Mutational analysis of a minibinder against a Burkholderiales transporter

The binder covers a surface of β-strands and adjoining loops on a Burkholderiales transporter, whose sequence here may represent a single domain. This surface mixes methionines and other nonpolar side chains with histidines and a few charged residues.

Target sequence: MRIANRFAMALGLTLAAMAAHAQVTVENAWVRATVPGQHATGAFMTLRAQTPARLVSAQSDAAGTTEIHEMALQGDVMKMRQIDGLDLPAGQDVELKSGGYHLMLLELKQQVRVGEQIPISLVLDVGGKRQTVRLQAPVRPLASRAPSGQPGHGMPGHENGKGPS

The starting design is a largely helical, 78-residue minibinder: ESEIRRFLKALLRSKGVEPKESDIDAFLRAIKVGKIDEEEEVLWEDFAIQFPKGGITLNKKEQELLLRYVRQFLKENQ

Predicted complex (target, then binder):
Amino acid sequence: MRIANRFAMALGLTLAAMAAHAQVTVENAWVRATVPGQHATGAFMTLRAQTPARLVSAQSDAAGTTEIHEMALQGDVMKMRQIDGLDLPAGQDVELKSGGYHLMLLELKQQVRVGEQIPISLVLDVGGKRQTVRLQAPVRPLASRAPSGQPGHGMPGHENGKGPS
Amino acid sequence: ESEIRRFLKALLRSKGVEPKESDIDAFLRAIKVGKIDEEEEVLWEDFAIQFPKGGITLNKKEQELLLRYVRQFLKENQ
Repeated sequence: MRIANRFAMALGLTLAAMAAHAQVTVENAWVRATVPGQHATGAFMTLRAQTPARLVSAQSDAAGTTEIHEMALQGDVMKMRQIDGLDLPAGQDVELKSGGYHLMLLELKQQVRVGEQIPISLVLDVGGKRQTVRLQAPVRPLASRAPSGQPGHGMPGHENGKGPS
Repeated sequence: ESEIRRFLKALLRSKGVEPKESDIDAFLRAIKVGKIDEEEEVLWEDFAIQFPKGGITLNKKEQELLLRYVRQFLKENQ
């Protein structure tokens, strides 16, 4: 009961600490508020996987359906489409942001208002096994600005909407 | 009746989307509340959100016109 019990307790604490660090972490999650008549909105966040992972799907009780979407500029053409999943390379921040990858919350059950928290469940494939990450995303106003001003995937960041001169 | 409304109807029909007045009204309300003329990415996202017909592509001219009409609308309604 002496040294073996102390080693087992120390090992148990170590395993508990490792279990508290998720293999995929989510930072800065938020959902865009809606106005009356909107039946969909976007959800945004930063994902970081410790080992290679894939975002396979997402769900929210606030919506009838949730999809993973990509907005991309290919040459001069803007494409907005649903994608089947999103790769999360090990040790890299993958941003879901305006003008890039994001979650689309469709068939909203109610208007989404500032001050609310929206539950989101992410379904991930990590090393061939499915895992679920649950989070609560605060709602931000429609007029929120990106503090860094980072452009989306290939989206030209033009102030004043330059015309074709 | 307004230039942006006529443009949106023509654009959406060219993409195979039959516009409803209520959907256009919601889009214009979101644009006005969001003051989107400063962030193009938010404009494209609000457009895709309001008119989610399985994916939409916008060529360069369509993007420029949409942005121009939105900015005109915001200027006239502020």

All structures and effects on binding are computed rather than measured, reflecting how a structure prediction model judges the interface. Each variant is built from and compared with the baseline, the best design up to that point. Mutations always refer to the binder.

Arg29→Leu in helix 2 and Leu43→Phe in helix 3 together leave predicted affinity about the same. Leu29 keeps the arginine's contact with target Val35 but gives up target Pro36, including a hydrogen bond to its backbone, while binder Ala30 gains contact with Val35. Position 43 has no consistent partner in either form. The hydrogen bond appears dispensable, and the baseline stands.

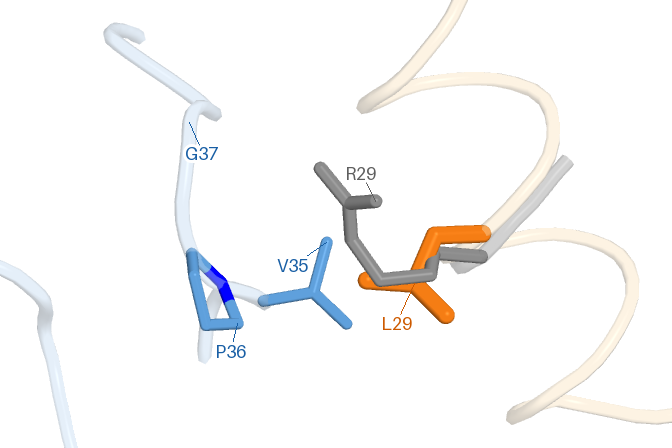
Arg29→Leu beside target Val35, Pro36 and Gly37, with the old side chain gray, the new one orange and target residues blue. These views use one predicted model apiece and draw its polar contacts as dashes; a bond that most other predictions lack is treated as absent in the text.

Pairing Arg29→Leu with Glu45→Ile in helix 3 increases predicted affinity. Glu45 forms a salt bridge with target Arg32, lies against target Phe44 and hydrogen-bonds to target Ser98. In a shifted pose, Ile45 instead meets target His102, and Leu29 again rests on target Val35. A nonpolar side chain may be easier to bury here than a carboxylate, although neither mutation is tested alone. Both enter the baseline.

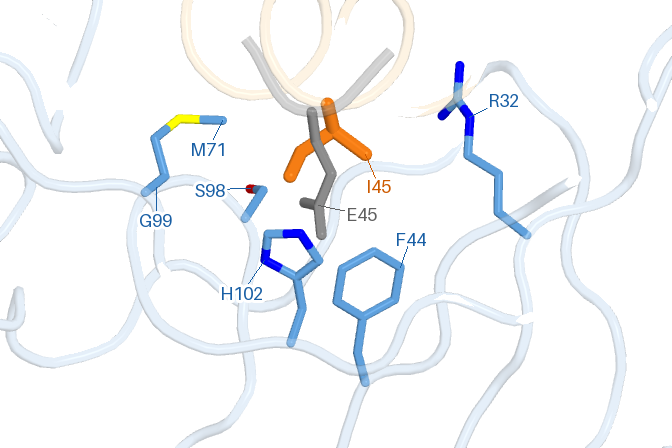
Glu45→Ile with target Arg32, Phe44, Ser98 and His102.

The variant carrying Ala26→Arg in helix 2 and Ile56→Ala in the loop after helix 3 ranks far lower. In the baseline, Ala26 sits against target Gly37 and Gln38, while Ile56 both contacts target Met80 and pairs with its backbone. The variant cannot be placed reliably on the target, so crowding by arginine and lost nonpolar contact at Met80 remain conjectures.

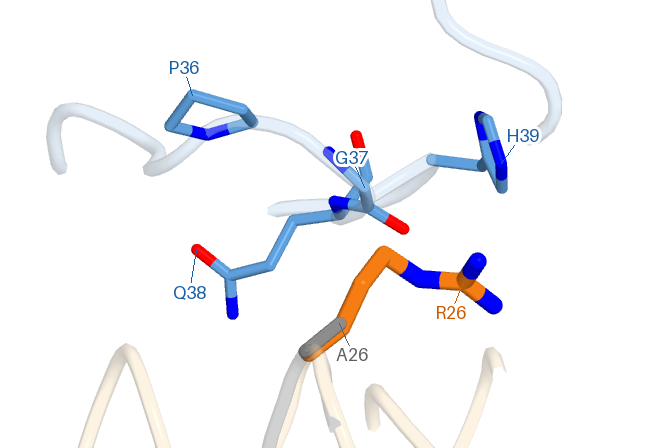
Ala26→Arg, laid onto the earlier pose, near target Pro36, Gly37, Gln38 and His39.

Glu38→Phe in the loop before helix 3, with Gln63→His and Arg71→Trp in helix 4, is expected to reduce affinity. Gln63 hydrogen-bonds to the backbone of target Asp76 and touches target Met78, whereas histidine keeps neither interaction. The pose shifts, and binder Leu58 loses target Met80. Positions 38 and 71 make no lasting contact before or after, which points to position 63 without proving it responsible.

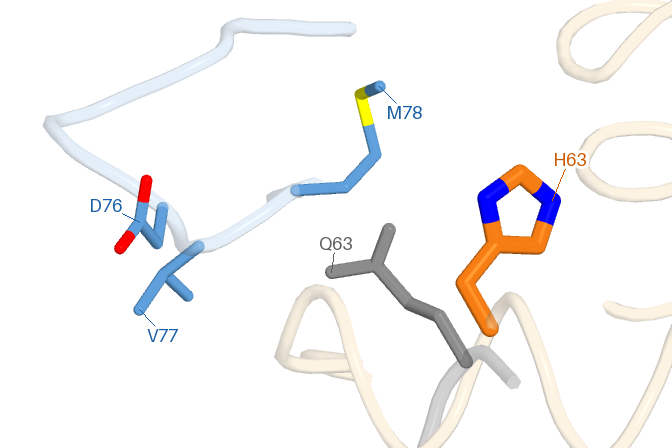
Gln63→His beside target Asp76, Val77 and Met78.

With Leu43→Phe and Gln50→Phe in helix 3 and Phe73→Trp in helix 4, the design outperforms the baseline in silico. Gln50 only grazes target Gly37 and Gln38, whereas Phe50 settles against Gln38, perhaps helped by its broad ring. Positions 43 and 73 remain without steady partners. As the pose shifts, binder Trp44 gains target Met80 and binder Ile49 gains target Gly42, while binder Ala26, Val33 and Ile56 shed contacts. The benefit cannot be assigned to one mutation, and all three are carried forward.

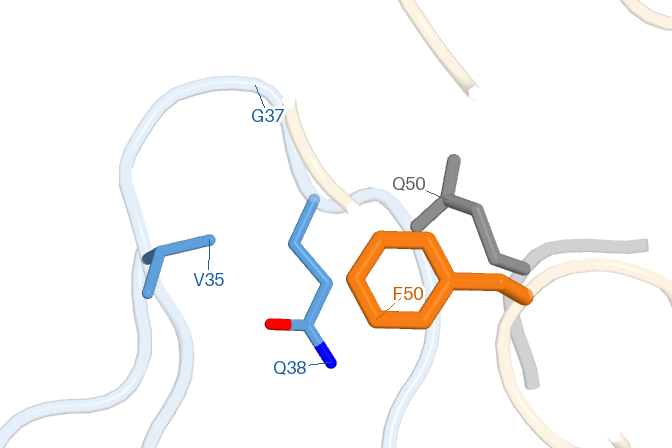
Gln50→Phe near target Val35, Gly37 and Gln38.

Leu58→Ser, in the loop before helix 4, sharply decreases predicted affinity. The backbone hydrogen bond between Leu58 and target Met78 gives way to a faint contact with target Val77. Binder Lys60 and Gln63 also lose interactions with target Asp76, and binder Glu41 loses its packing against target Ser98. Serine could in principle form the same backbone bond, so the leucine side chain probably holds the loop in position for pairing.

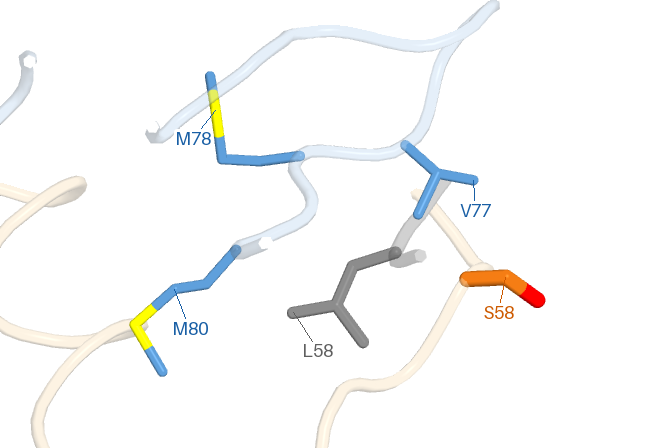
Leu58→Ser with target Val77, Met78 and Met80.

The helix 3 mutation Trp44→Leu ranks lower. The tryptophan spans target Met71, Met78 and Met80, but leucine scarcely reaches the first two. Nearby, binder Phe47 loses Met80 and binder Ile49 loses target Gly42. Flexible methionine side chains fit well around aromatic rings, and leucine likely offers too little surface to fill this space.

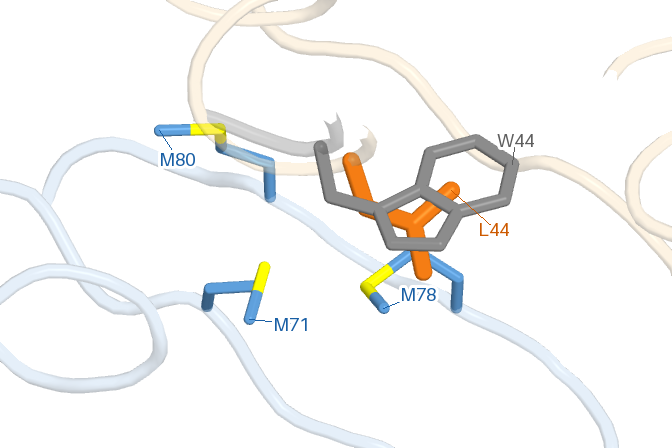
Trp44→Leu with target Met71, Met78 and Met80.

Asp46→Phe, also in helix 3, greatly increases predicted affinity and joins the baseline. The aspartate's salt bridge with target Arg32 disappears, and Phe46 finds no stable partner, so its own contacts do not explain the gain. The pose shifts, however: binder Glu41 takes over the salt bridge, binder Phe43 reaches target Met71, and binder Val33 regains target Val35. Binder Trp44 leaves target Met78 and now occupies a pocket that includes target Phe44, His102 and Met104. Replacing the aspartate may free helix 3 to seat more favorably.

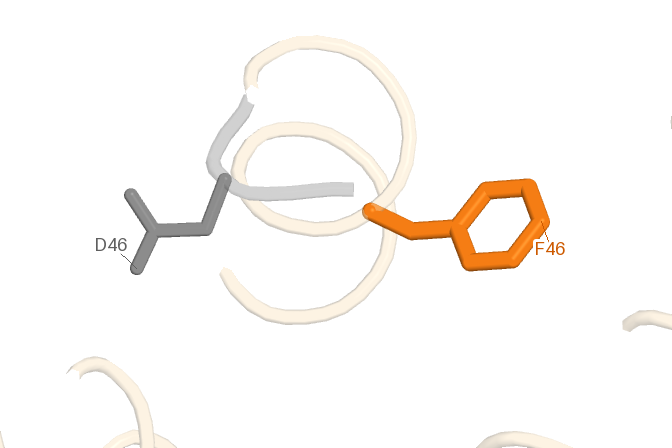
Asp46→Phe, with the old binder laid onto the new pose and no target residue close enough to draw.

Combining Val33→Ile in helix 2 with Trp44→Phe makes no clear difference to the ranking. Ile33 engages target Val35 and Leu142 more loosely than valine does. The new phenylalanine stays in the pocket, against target Arg32, Gly42, Phe44, Ser98, His102 and Met104, but loses target Thr41, Met71 and the hydrogen bond to His102. Binder Asp37 gains hydrogen bonds to target Ser144. A smaller aromatic ring may suffice, though neither mutation is kept.

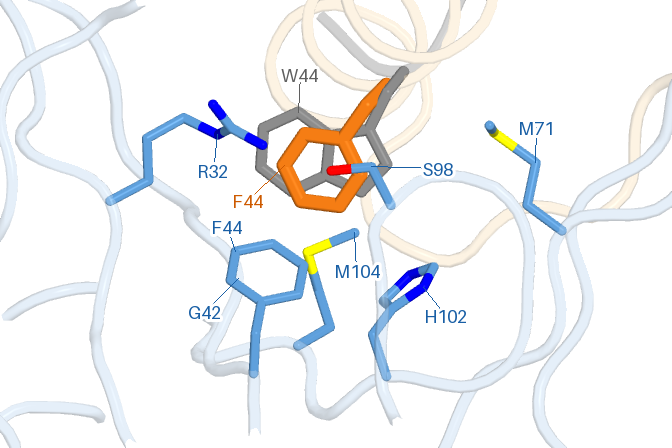
Binder Trp44→Phe among target Arg32, Phe44, His102 and Met104.

When Ala26→Arg accompanies Trp44→Phe, predicted affinity is essentially unchanged, and the baseline stays. The phenylalanine makes the same pocket contacts as before. Arg26 keeps the alanine's contact with target Gly37, hydrogen-bonds to its backbone and reaches target Val35, which binder Val33 loses. Arginine thus fits in this pose, hinting that the earlier large drop owes more to Ile56→Ala or to the different pose.

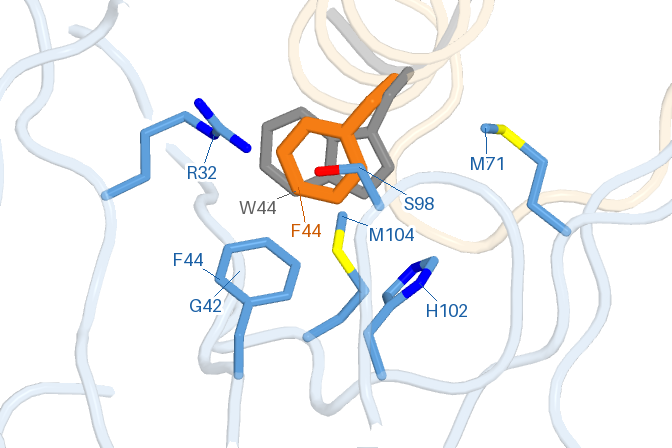
Binder Trp44→Phe with target Gly42, Phe44, Met71, Ser98 and His102.

Ala30→Gly in helix 2, with Glu39→Asn and Phe47→Val in helix 3, ranks about level with the baseline and is not retained. Glycine loosens the contact with target Val35, and Asn39 brushes target Met78 where glutamate has no regular partner. Val47 keeps target Met80 but loses target Lys79. Binder Phe43 picks up both residues, which may compensate for the missing ring.

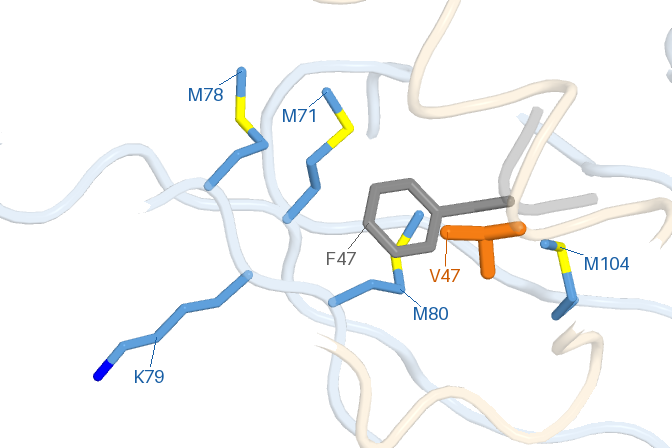
Phe47→Val near target Met78, Lys79 and Met80.

The helix 3 pair Ile45→Tyr and Ile49→Arg underperforms in silico. Ile45 is by now marginal to the interface, whereas tyrosine lies against target Arg32 and hydrogen-bonds to the backbone of target Leu142. Arg49 trades contact with target Gln38 for a hydrogen bond to the backbone of target Gly37. Meanwhile, binder Gly55 loses its backbone pairing with target Met80, a cost that the new bonds may fail to repay.

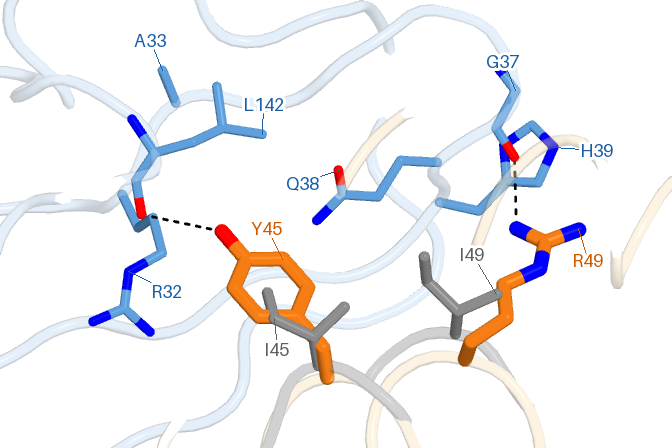
Ile45→Tyr and Ile49→Arg with target Arg32, Gly37, Gln38 and Leu142.

Glu40→Leu in helix 3, plus Pro52→Ile and Thr57→Leu in the following loop, is expected to reduce affinity substantially. Position 40 moves from the fringe of target Met71 and Gly99 to target Glu159. Position 52 exchanges light contacts around target Met104 and Leu106 for target Met80, while position 57 keeps target Val77 and Lys79. The pose shifts, and despite new contacts elsewhere, binder Glu41 loses its bonds to target Arg32 and Ser98. Losing the proline's rigidity could contribute, but the three effects cannot be separated.

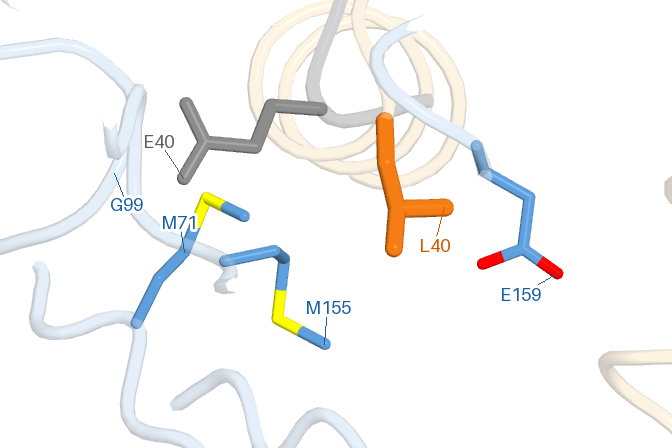
Glu40→Leu with target Met71, Gly99, Met155 and Glu159.

After Glu38→Gly and Ile49→Thr, predicted affinity holds roughly steady, and neither is adopted. The salt bridge from Glu38 to target Arg145 is replaced by a hydrogen bond from the glycine backbone to target Ser144. Thr49 has less contact with target Gln38 than isoleucine does. New interactions of binder Ile36 with target Ala143, and of binder Glu40 with target Ser98, may balance these losses.

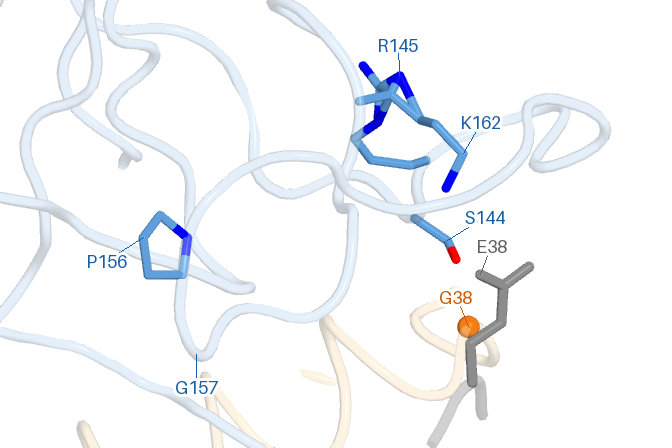
Glu38→Gly near target Ser144 and Arg145.

Introducing Ala48→Lys in helix 3 and Arg71→Ala in helix 4 decreases predicted affinity. Ala48 lies just within reach of target Ala40, Met80 and Met104, whereas lysine presses against target Ala40, Thr41 and Met104. The added contact may come at the price of burying an unpaired charge. Position 71 has no steady partner either way, although an indirect effect is possible.

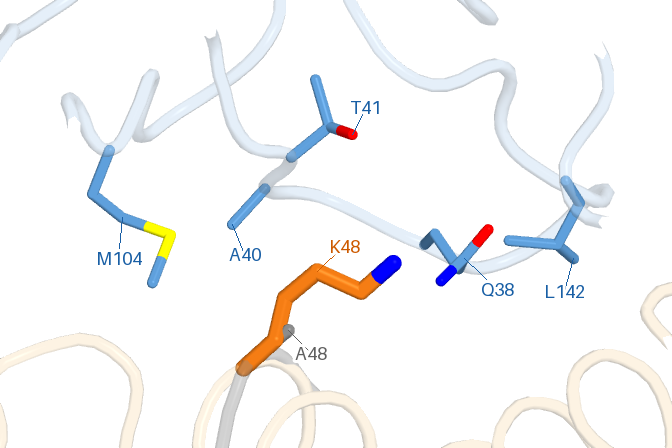
Ala48→Lys with target Ala40, Thr41 and Met104.

The best design carries Arg29→Leu, Leu43→Phe, Glu45→Ile, Asp46→Phe, Gln50→Phe and Phe73→Trp. It ranks far higher than the start, and its interface is predicted with confidence.

Final sequence: ESEIRRFLKALLRSKGVEPKESDIDAFLLAIKVGKIDEEEEVFWIFFAIFFPKGGITLNKKEQELLLRYVRQWLKENQ

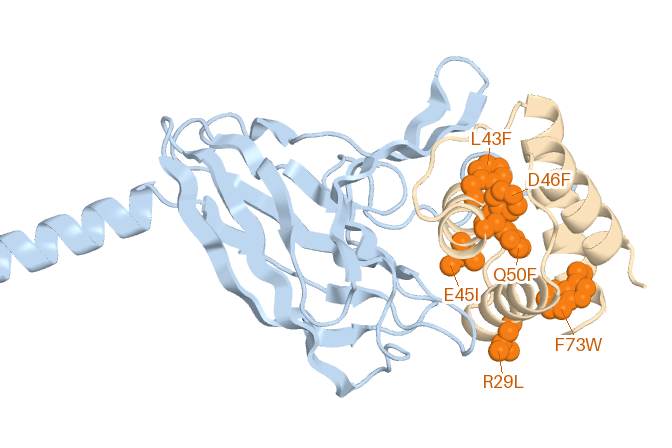
The final complex, with the target pale blue, the binder pale orange and side chains that differ from the start as orange spheres.

The predictions favor an aromatic side chain at binder position 44, filling the pocket around target Phe44, His102 and Met104. Tryptophan serves well, and variants with phenylalanine rank similarly. Beside it, binder Phe43 and Phe47 cover the target's methionines, and an acidic residue at binder position 41 pairs with target Arg32. On one flank, nonpolar binder residues 29, 30 and 33 meet target Val35. On the other, binder Gly55 and Leu58 pair with the backbone of target Met80 and Met78, and binder Gln63 bonds to the backbone of target Asp76. Nonpolar residues are favored over the original acids at binder positions 45 and 46, apparently through their effect on the pose, although only position 46 is tested alone.

The predictions argue most directly against serine at binder position 58 and, in the earlier pose, leucine at 44. Combined mutations also caution against lysine at 48, replacing Gln63, and changes that disturb the loop after helix 3, even when they add contacts elsewhere.